# Reshaping a minibinder against a YCII-related domain-containing protein

Target, a YCII-related domain-containing protein: MEFDRFSVALLVLRDDAPELDEQAAGELQDAHMAHLASMHVSGAAVAGGPLRHGTFRGLTILTVDPDEARRLAEADPAVQAGRFRVEILPWMVPGGAMSFSNTFFPRSRADVS

Starting 77-residue minibinder: SEFEKAKKEAKELLKKAEKLYKKYKKKGKKYKKVVGRLVVIIAILRFIINAPDEVIDDAIKLLGRFKKTLKELEKKL

Computed backbone of the complex, before any changes:
């Protein structure tokens, strides 16, 4: 049996995340969403979204190996600003068991309102 | 080009933001919110500078907002 391989990027809210007012948080969120969309357009990310959890705030499924997934996830402005740290989890599923729609990732908060 | 102009402006703003960050990061609790805001501005400017073609329009929009943001922050200091 053949397996499909993914890298799961988990965004973990840091204890020392910066205190942000509404404007700064919104601007960071817009940049974060643009980064996720860029990974999707390039083919590196195939799915993702927010998690409803106190500490685990985002999950992205990538088609690249774990080292490349970490490089891409670490380039996220929300990670660079110290809001999140990244966990990379290798993930395997039976070949062909999953398919991903060619649907658009939102690029900013305006895209989801 | 518009993209080349935007990247040049972002680099200039990044230099200003990094200068302010270095100046205020050691000044204690009074400036904690300012320092936090500067960390975010720096991260976003670096994103803009390195933006791949697929999101360059989004990066240009963010830059337009940050020209005013940094100027306003400087006035409060």
């Amino acid at each position: 049996m053949e397996f499909d391989r993914f890298s799961v990027a988990l965004l973990v809210l840091r204890d020392d995340a910066p205190e942000l007012d509404e404007q700064a948080a919104g601007e960071l969120q817009d940049a974060h969403m643009a980064h996720l969309a860029s990974m999707h357009v390039s083919g590196a990310a195939v799915a993702g979204g927010p998690l409803r959890h106190g500490t685990f705030r985002g999950l992205t499924i990538l088609t690249v190996d774990p080292d490349e997934a970490r490089r891409l996830a670490e380039a996220d402005p929300a990670v660079q600003a110290g809001r999140f740290r990244v966990e990379i989890l290798p993930w395997m599923v039976p070949g062909g068991a999953m398919s991903f729609s060619n649907t658009f990732f939102p690029r900013s908060r305006a895209d989801v309102s | 080009s518009e993209f080349e102009k935007a990247k040049k402006e972002a680099k200039e703003l990044l230099k200003k933001a990094e200068k302010l960050y270095k100046k205020y990061k050691k000044k204690g609790k009074k400036y904690k919110k300012v320092v936090g805001r500067l960390v975010v501005i720096i991260a976003i400017l670096r994103f803009i500078i390195n933006a791949p073609d697929e999101v360059i329009d989004d990066a240009i929009k963010l830059l337009g907002r940050f020209k005013k943001t940094l100027k306003e922050l400087e006035k409060k200091l």

The site is a largely helical surface. Target Leu20, Leu28, Ala31, Ala34, Pro77 and Ala81 offer nonpolar patches, bordered by polar residues such as Glu27, Ser38 and Gln80. The binder meets it with helices 2 and 3 and the loop between them. All structures and outcomes here are computed, and none has been confirmed by experiment.

## 1. T69N

Binder Thr69, in helix 3, hydrogen-bonds to target Gln23. Does T69N make the binder stick better?

No, predicted binding worsens. Asparagine bonds to both Gln23 and Glu27 of the target, but binder Arg37 loses its salt bridge to Glu27, perhaps a poor exchange. The starting design remains the running best.

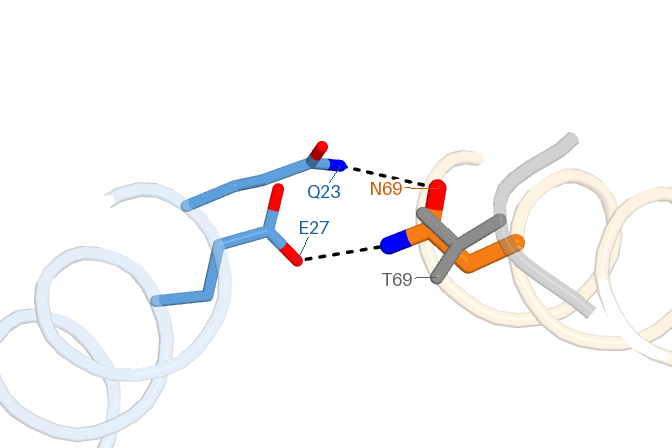
T69N beside target Gln23 and Glu27, with the old side chain gray, the new one orange and target residues blue. Here and below, any dashes link polar atoms that lie close in one sampled model; only those that persist from model to model count as bonds in the text.

## 2. I44L and L62Y

Binder Ile44 (helix 2) rests against target Glu27, Leu28 and Ala31, and binder Leu62 (helix 3) against Ala31. Can the I44L/L62Y mutant out-bind the running best?

No, it is predicted to fall short. Leucine misses Leu28, while tyrosine leaves Ala31 for Glu27 and hydrogen-bonds to target Asp30. Two salt bridges also disappear. Poorer nonpolar packing may contribute, though neither replacement can be blamed alone.

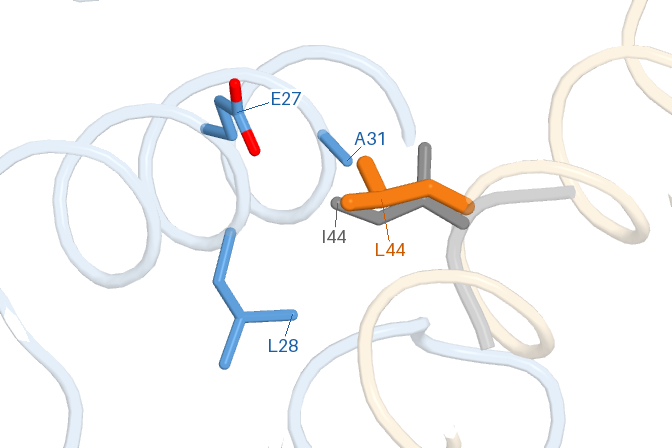
I44L with target Glu27, Leu28 and Ala31.

## 3. V39R and E54N

Binder Val39 (helix 2) touches target Ala81. Binder Glu54, in the loop, touches target Val41 and hydrogen-bonds through its backbone to target Arg107. Is V39R with E54N an upgrade?

Yes, it is a predicted upgrade and becomes the running best. Arginine hydrogen-bonds to the Ala81 backbone, while asparagine keeps the glutamate's contacts and adds bonds to target Ser38's side chain and backbone. Either replacement, or both, could be responsible.

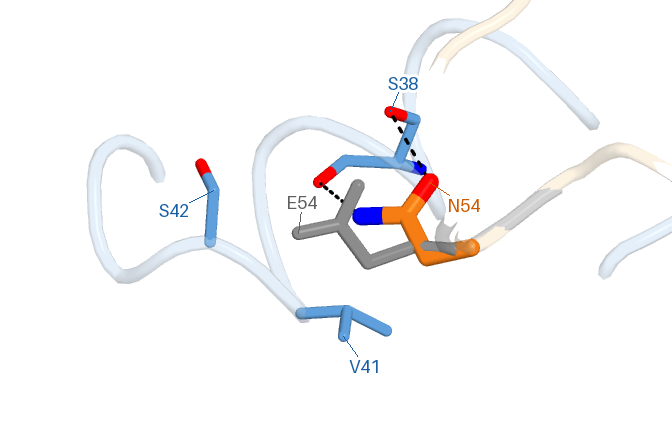
E54N with target Ser38, Val41 and Ser42.

## 4. P52F

Binder Pro52, in the loop, only grazes target Ser38. Would the P52F mutant bind less well than the running best?

Yes, far less well in the prediction, which finds no reliable binding arrangement. Proline's rigid ring may shape the loop, or phenylalanine may be too bulky here.

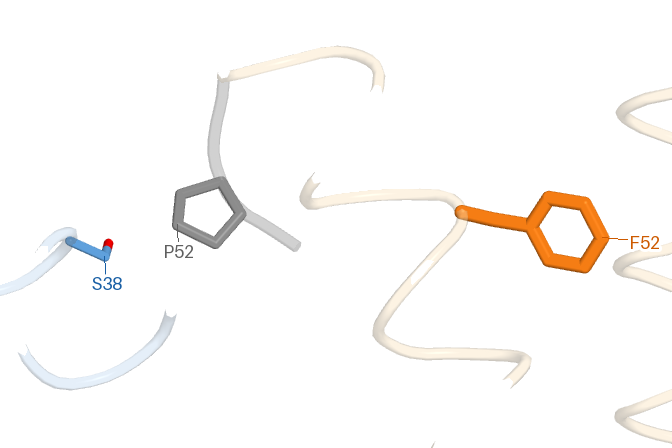
P52F, laid onto the earlier design's pose, near target Ser38.

## 5. R39K

Binder Arg39 hydrogen-bonds to the backbone of target Ala81. Is R39K a neutral change?

Yes, predicted binding is about the same, and arginine stays. Lysine merely brushes Ala81, suggesting that a long, positive side chain can serve without that particular bond.

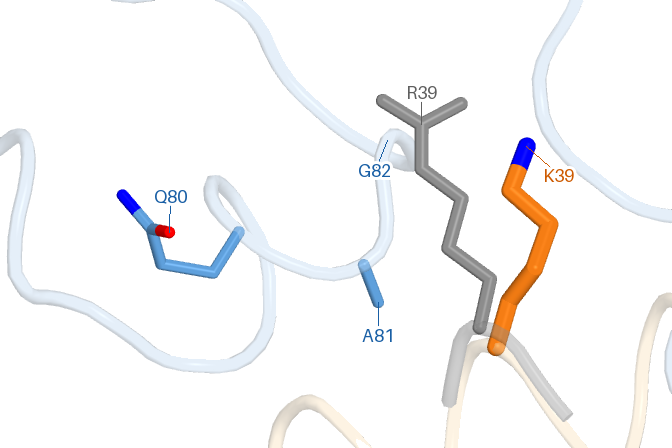
R39K with target Gln80, Ala81 and Gly82.

## 6. K33Y

Binder Lys33, in helix 2, just reaches target Glu19. Does K33Y improve the binder's grip?

No, predicted binding stays roughly where it was, so lysine remains. Tyrosine lies against target Glu19 and Leu20, but this peripheral contact apparently adds little.

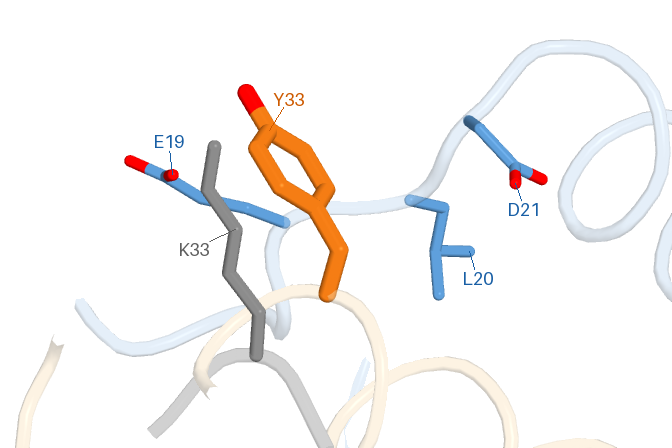
K33Y with target Glu19, Leu20 and Asp21.

## 7. R37P and P52V

Binder Arg37 (helix 2) touches target Ala24 and forms a salt bridge with target Glu27, while binder Pro52 skims target Ser38. Can R37P with P52V out-bind the running best?

No, it is predicted to fall far short, with no convincing placement on the target. Proline could disrupt helix 2 and valine could alter the loop, but their effects cannot be separated.

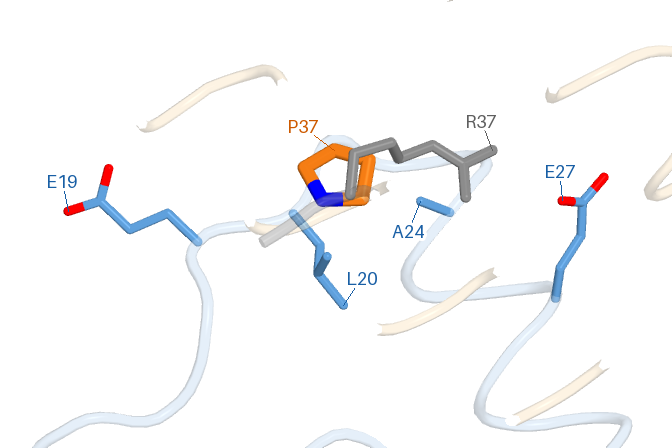
R37P with target Glu19, Leu20, Ala24 and Glu27.

## 8. R39P

Binder Arg39 reaches from helix 2 to the backbone of target Ala81. Is R39P an upgrade?

No, it is a large predicted downgrade. Proline hardly contacts Ala81. Since lysine tolerates similarly faint contact, the likelier problem is helix distortion, as proline lacks the backbone hydrogen that helices use for bonding.

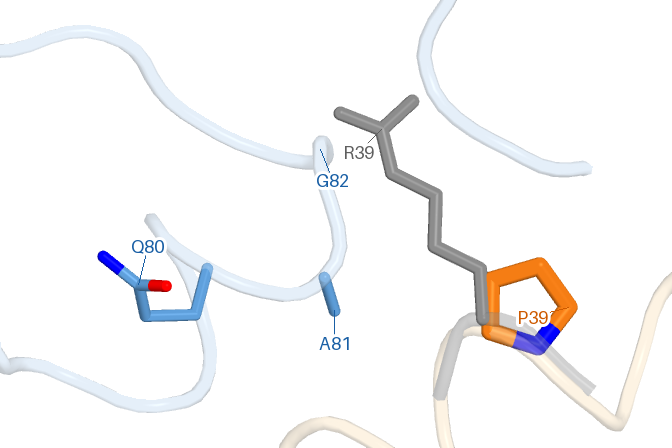
R39P with target Gln80, Ala81 and Gly82.

## 9. I44H

Binder Ile44 sits against target Glu27, Leu28 and Ala31. Would the I44H mutant bind less well?

Yes, it is predicted to bind far less well. Histidine hydrogen-bonds to the Glu27 backbone but loses Leu28, and binder Asn54 loses several contacts. A polar ring probably fits this largely nonpolar spot poorly.

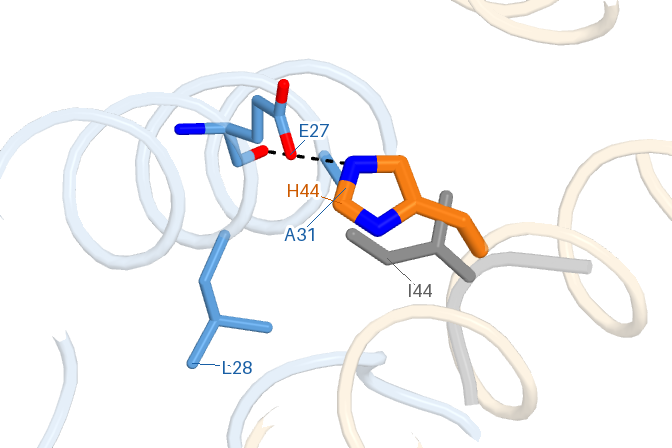
I44H with target Glu27, Leu28 and Ala31.

## 10. R65M

Binder Arg65, in helix 3, forms a salt bridge with target Asp30 but lies near the like-charged target Arg109. Is R65M neutral?

Yes, it is predicted to be, and arginine is retained. Methionine makes only glancing contacts. Removing an attraction and a repulsion together may roughly cancel out.

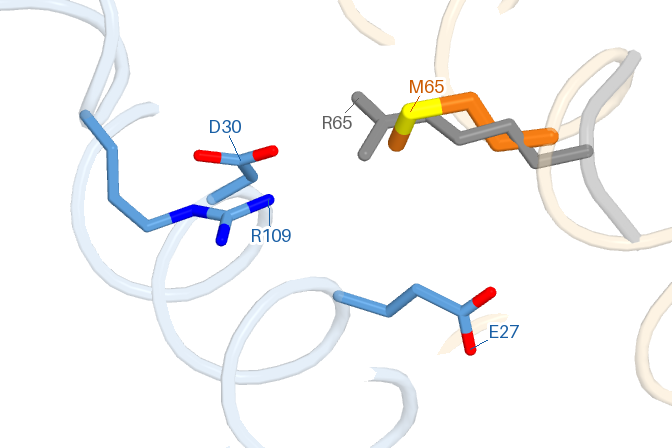
R65M with target Glu27, Asp30 and Arg109.

## 11. K33A

Binder Lys33 has only faint contact with target Glu19. Does K33A make the binder stick better?

No, predicted binding hardly moves, and the running best stands. Alanine makes no lasting target contact. Together with the tyrosine mutant, this suggests the position matters little.

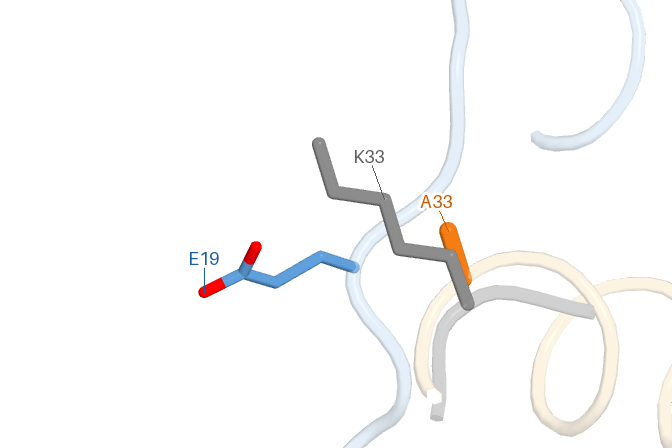
K33A near target Glu19.

## 12. R37Y and L62I

Binder Arg37 meets target Ala24 and Glu27, and binder Leu62 meets target Ala31. Can R37Y with L62I out-bind the running best?

No, it ties in the prediction and is not kept. Tyrosine grazes target Leu20 and Asp21, and isoleucine retains Ala31. Binder Arg65 picks up a salt bridge to Glu27, possibly compensating for the one Arg37 made.

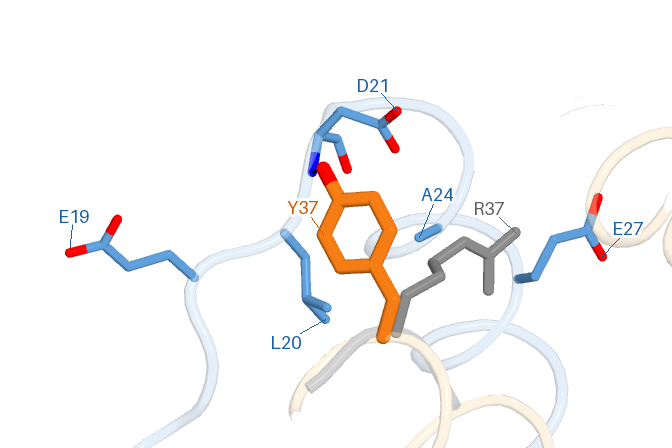
R37Y with target Glu19, Leu20, Asp21, Ala24 and Glu27.

## 13. R39I and N54E

Binder Arg39 hydrogen-bonds to target Ala81, while binder Asn54 bonds to target Ser38 and Arg107 and touches Val41. Is R39I with N54E an upgrade?

No, it is a large predicted downgrade. Isoleucine rests on Ala81, and glutamate keeps only Val41. This nearly reverses the third mutant, supporting the value of that pair without dividing the credit.

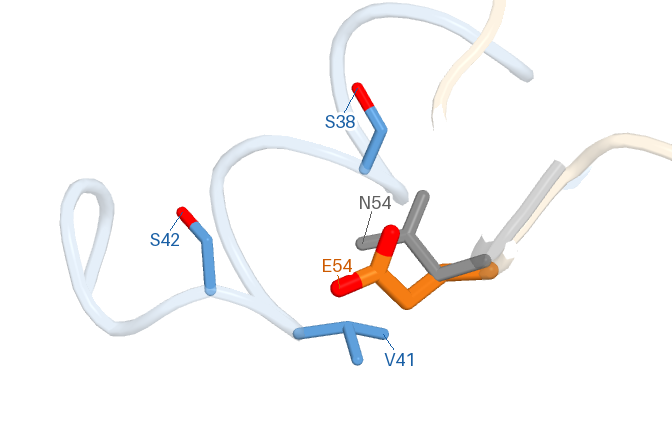
N54E with target Ser38, Val41 and Ser42.

## 14. F66R

Binder Phe66, in helix 3, lies against target Glu27. Would the F66R mutant bind less well?

Yes, predicted binding is weaker. Arginine adds a salt bridge to Glu27, but binder Ile44 loses target Leu28 and binder Asn54 loosens from target Ser38. The aromatic ring may support the surrounding packing better.

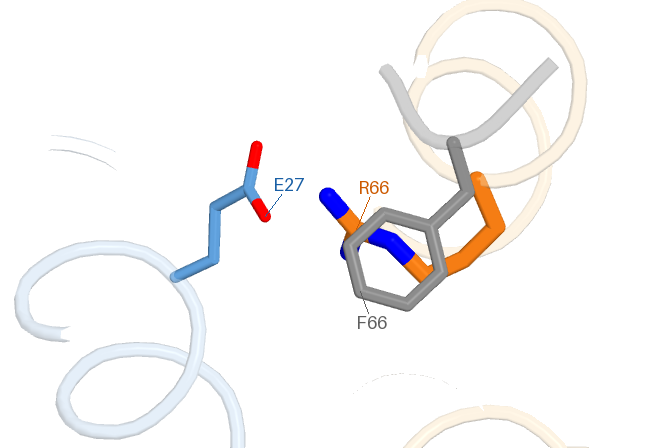
F66R with target Glu27.

## 15. R39Y and F47I

Binder Arg39 bonds to target Ala81, and binder Phe47, also in helix 2, nestles against target Ala34, His35 and Pro77. Is R39Y with F47I neutral?

No, it is predicted to be very detrimental, and no dependable complex emerges. Isoleucine may underfill the ring's space, or tyrosine may fit poorly by Ala81; the pair leaves this unresolved.

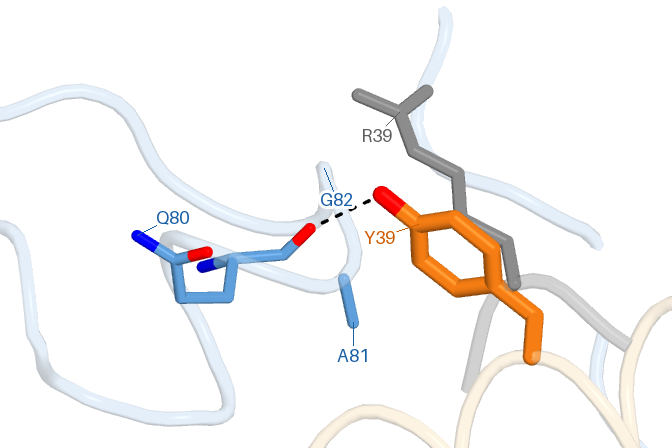
R39Y with target Gln80, Ala81 and Gly82.

## 16. A43M

Binder Ala43, in helix 2, tucks against target Pro77, Gln80 and Ala81. Does A43M make the binder stick better?

No, predicted binding worsens. Methionine touches the same residues, but binder Arg39 shifts its bond from Ala81 to Gln80, and binder Asn54 loosens from target Ser38. The extra bulk probably nudges the helix aside.

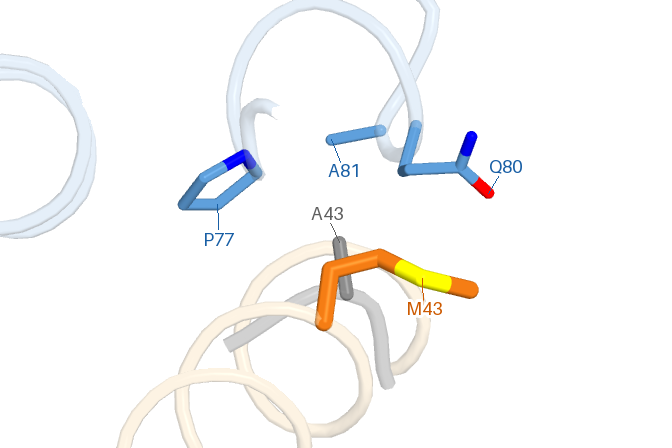
A43M with target Pro77, Gln80 and Ala81.

## 17. R39F

Binder Arg39 donates a hydrogen bond to the backbone of target Ala81. Can the R39F mutant out-bind the running best?

No, it is predicted to fall short. Phenylalanine leans on Ala81, and binder Ala43 loses target Pro77. Ala81 ends a target helix, where exposed backbone oxygens may prefer a flexible, positive neighbor such as arginine or lysine.

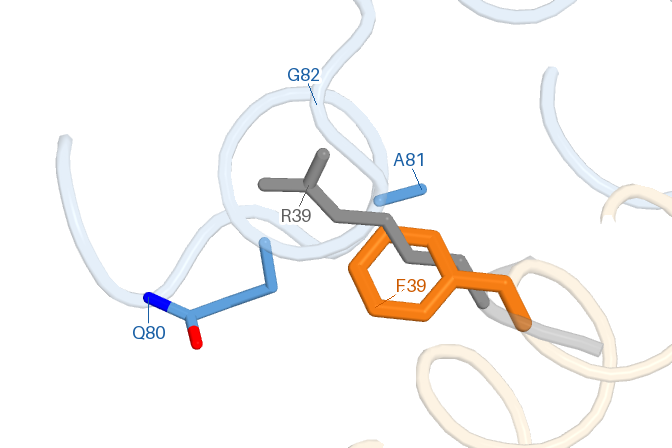
R39F with target Gln80, Ala81 and Gly82.

## 18. A6Q

Binder Ala6, in helix 1, makes no consistent target contact. Is A6Q an upgrade?

Yes, it is a predicted upgrade and becomes the running best. Glutamine does not engage the target either. Elsewhere, binder Arg46 gains a hydrogen bond to target Gln80 and helix 3 gains contacts, while binder Ile44 and Asn54 lose some. The contacts do not explain how this distant replacement helps.

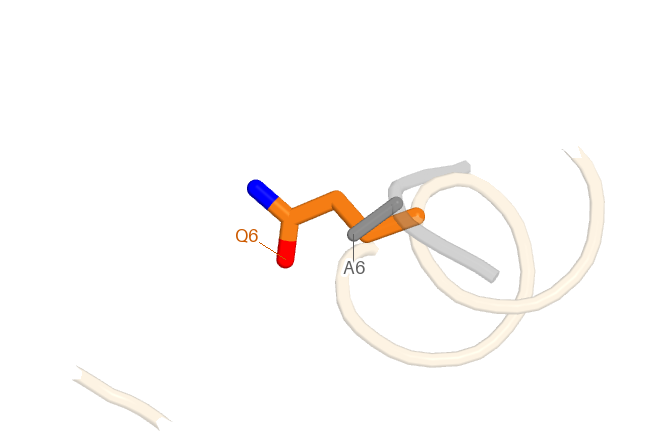
A6Q, with no target residue close enough to be drawn.

## 19. R46Y

Binder Arg46, in helix 2, now hydrogen-bonds to target Gln80. Would the R46Y mutant bind less well?

Yes, far less well in the prediction, so arginine stays. Tyrosine holds no stable target contact, and binder Arg65 loses a salt bridge to target Glu27, although binder Asn54 regains bonds to target Ser38. Arginine's reach and charge probably suit this polar edge better.

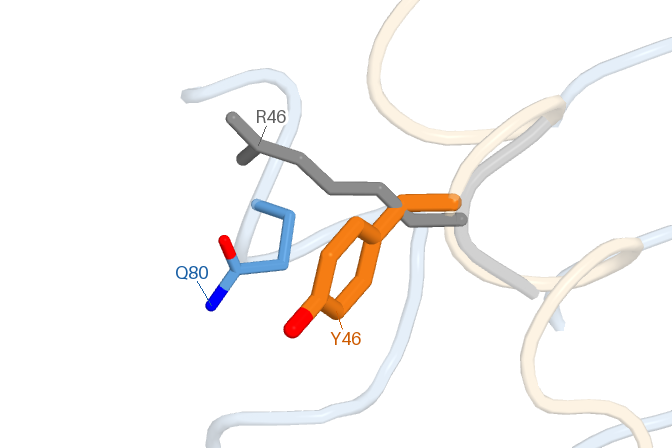
R46Y near target Gln80.

## The overall best and what the predictions favor

The best design carries A6Q, V39R and E54N. It has a confidently modelled interface and is predicted to bind far better than the start.

Final sequence: SEFEKQKKEAKELLKKAEKLYKKYKKKGKKYKKVVGRLRVIIAILRFIINAPDNVIDDAIKLLGRFKKTLKELEKKL

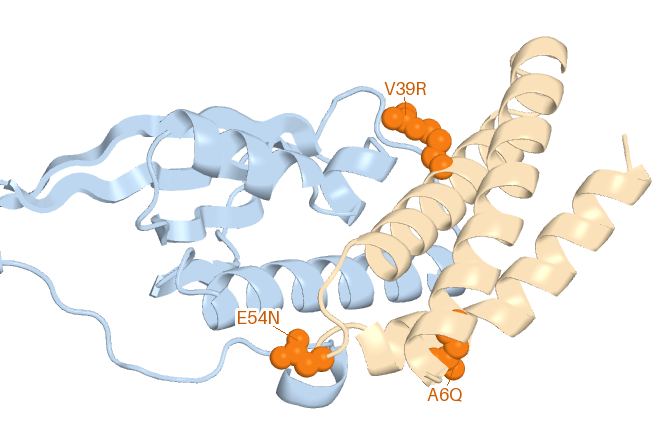
The final complex, with the target pale blue, the binder pale orange and side chains that differ from the start as orange spheres.

The predictions favor a nonpolar core on binder helix 2. Val40 covers target Leu20 and Leu28, a small Ala43 fits against target Pro77, Gln80 and Ala81, and Ile44 meets target Glu27 and Ala31. Phe47 lies against target Ala34, His35 and Pro77, though its role is never tested alone.

Around that core, they favor long, positive side chains on the binder: arginine or lysine at 39 beside target Ala81, and arginine at 46 for target Gln80. Binder Arg37 and Arg65 both pair with target Glu27, but each can be replaced in some mutant with little predicted change, as can binder Lys33. Binder Pro52 and Phe66 appear worth keeping. Gln6 helps for unclear reasons, and Asn54 is supported only as part of a pair, with its Ser38 bonds not persisting in the final model.

On the binder, the predictions argue against proline within helix 2, bulk at 43, histidine at 44, and aromatic rings at 39, 46 or 52. An added hydrogen bond or salt bridge is unlikely to pay if it unsettles the contacts around it.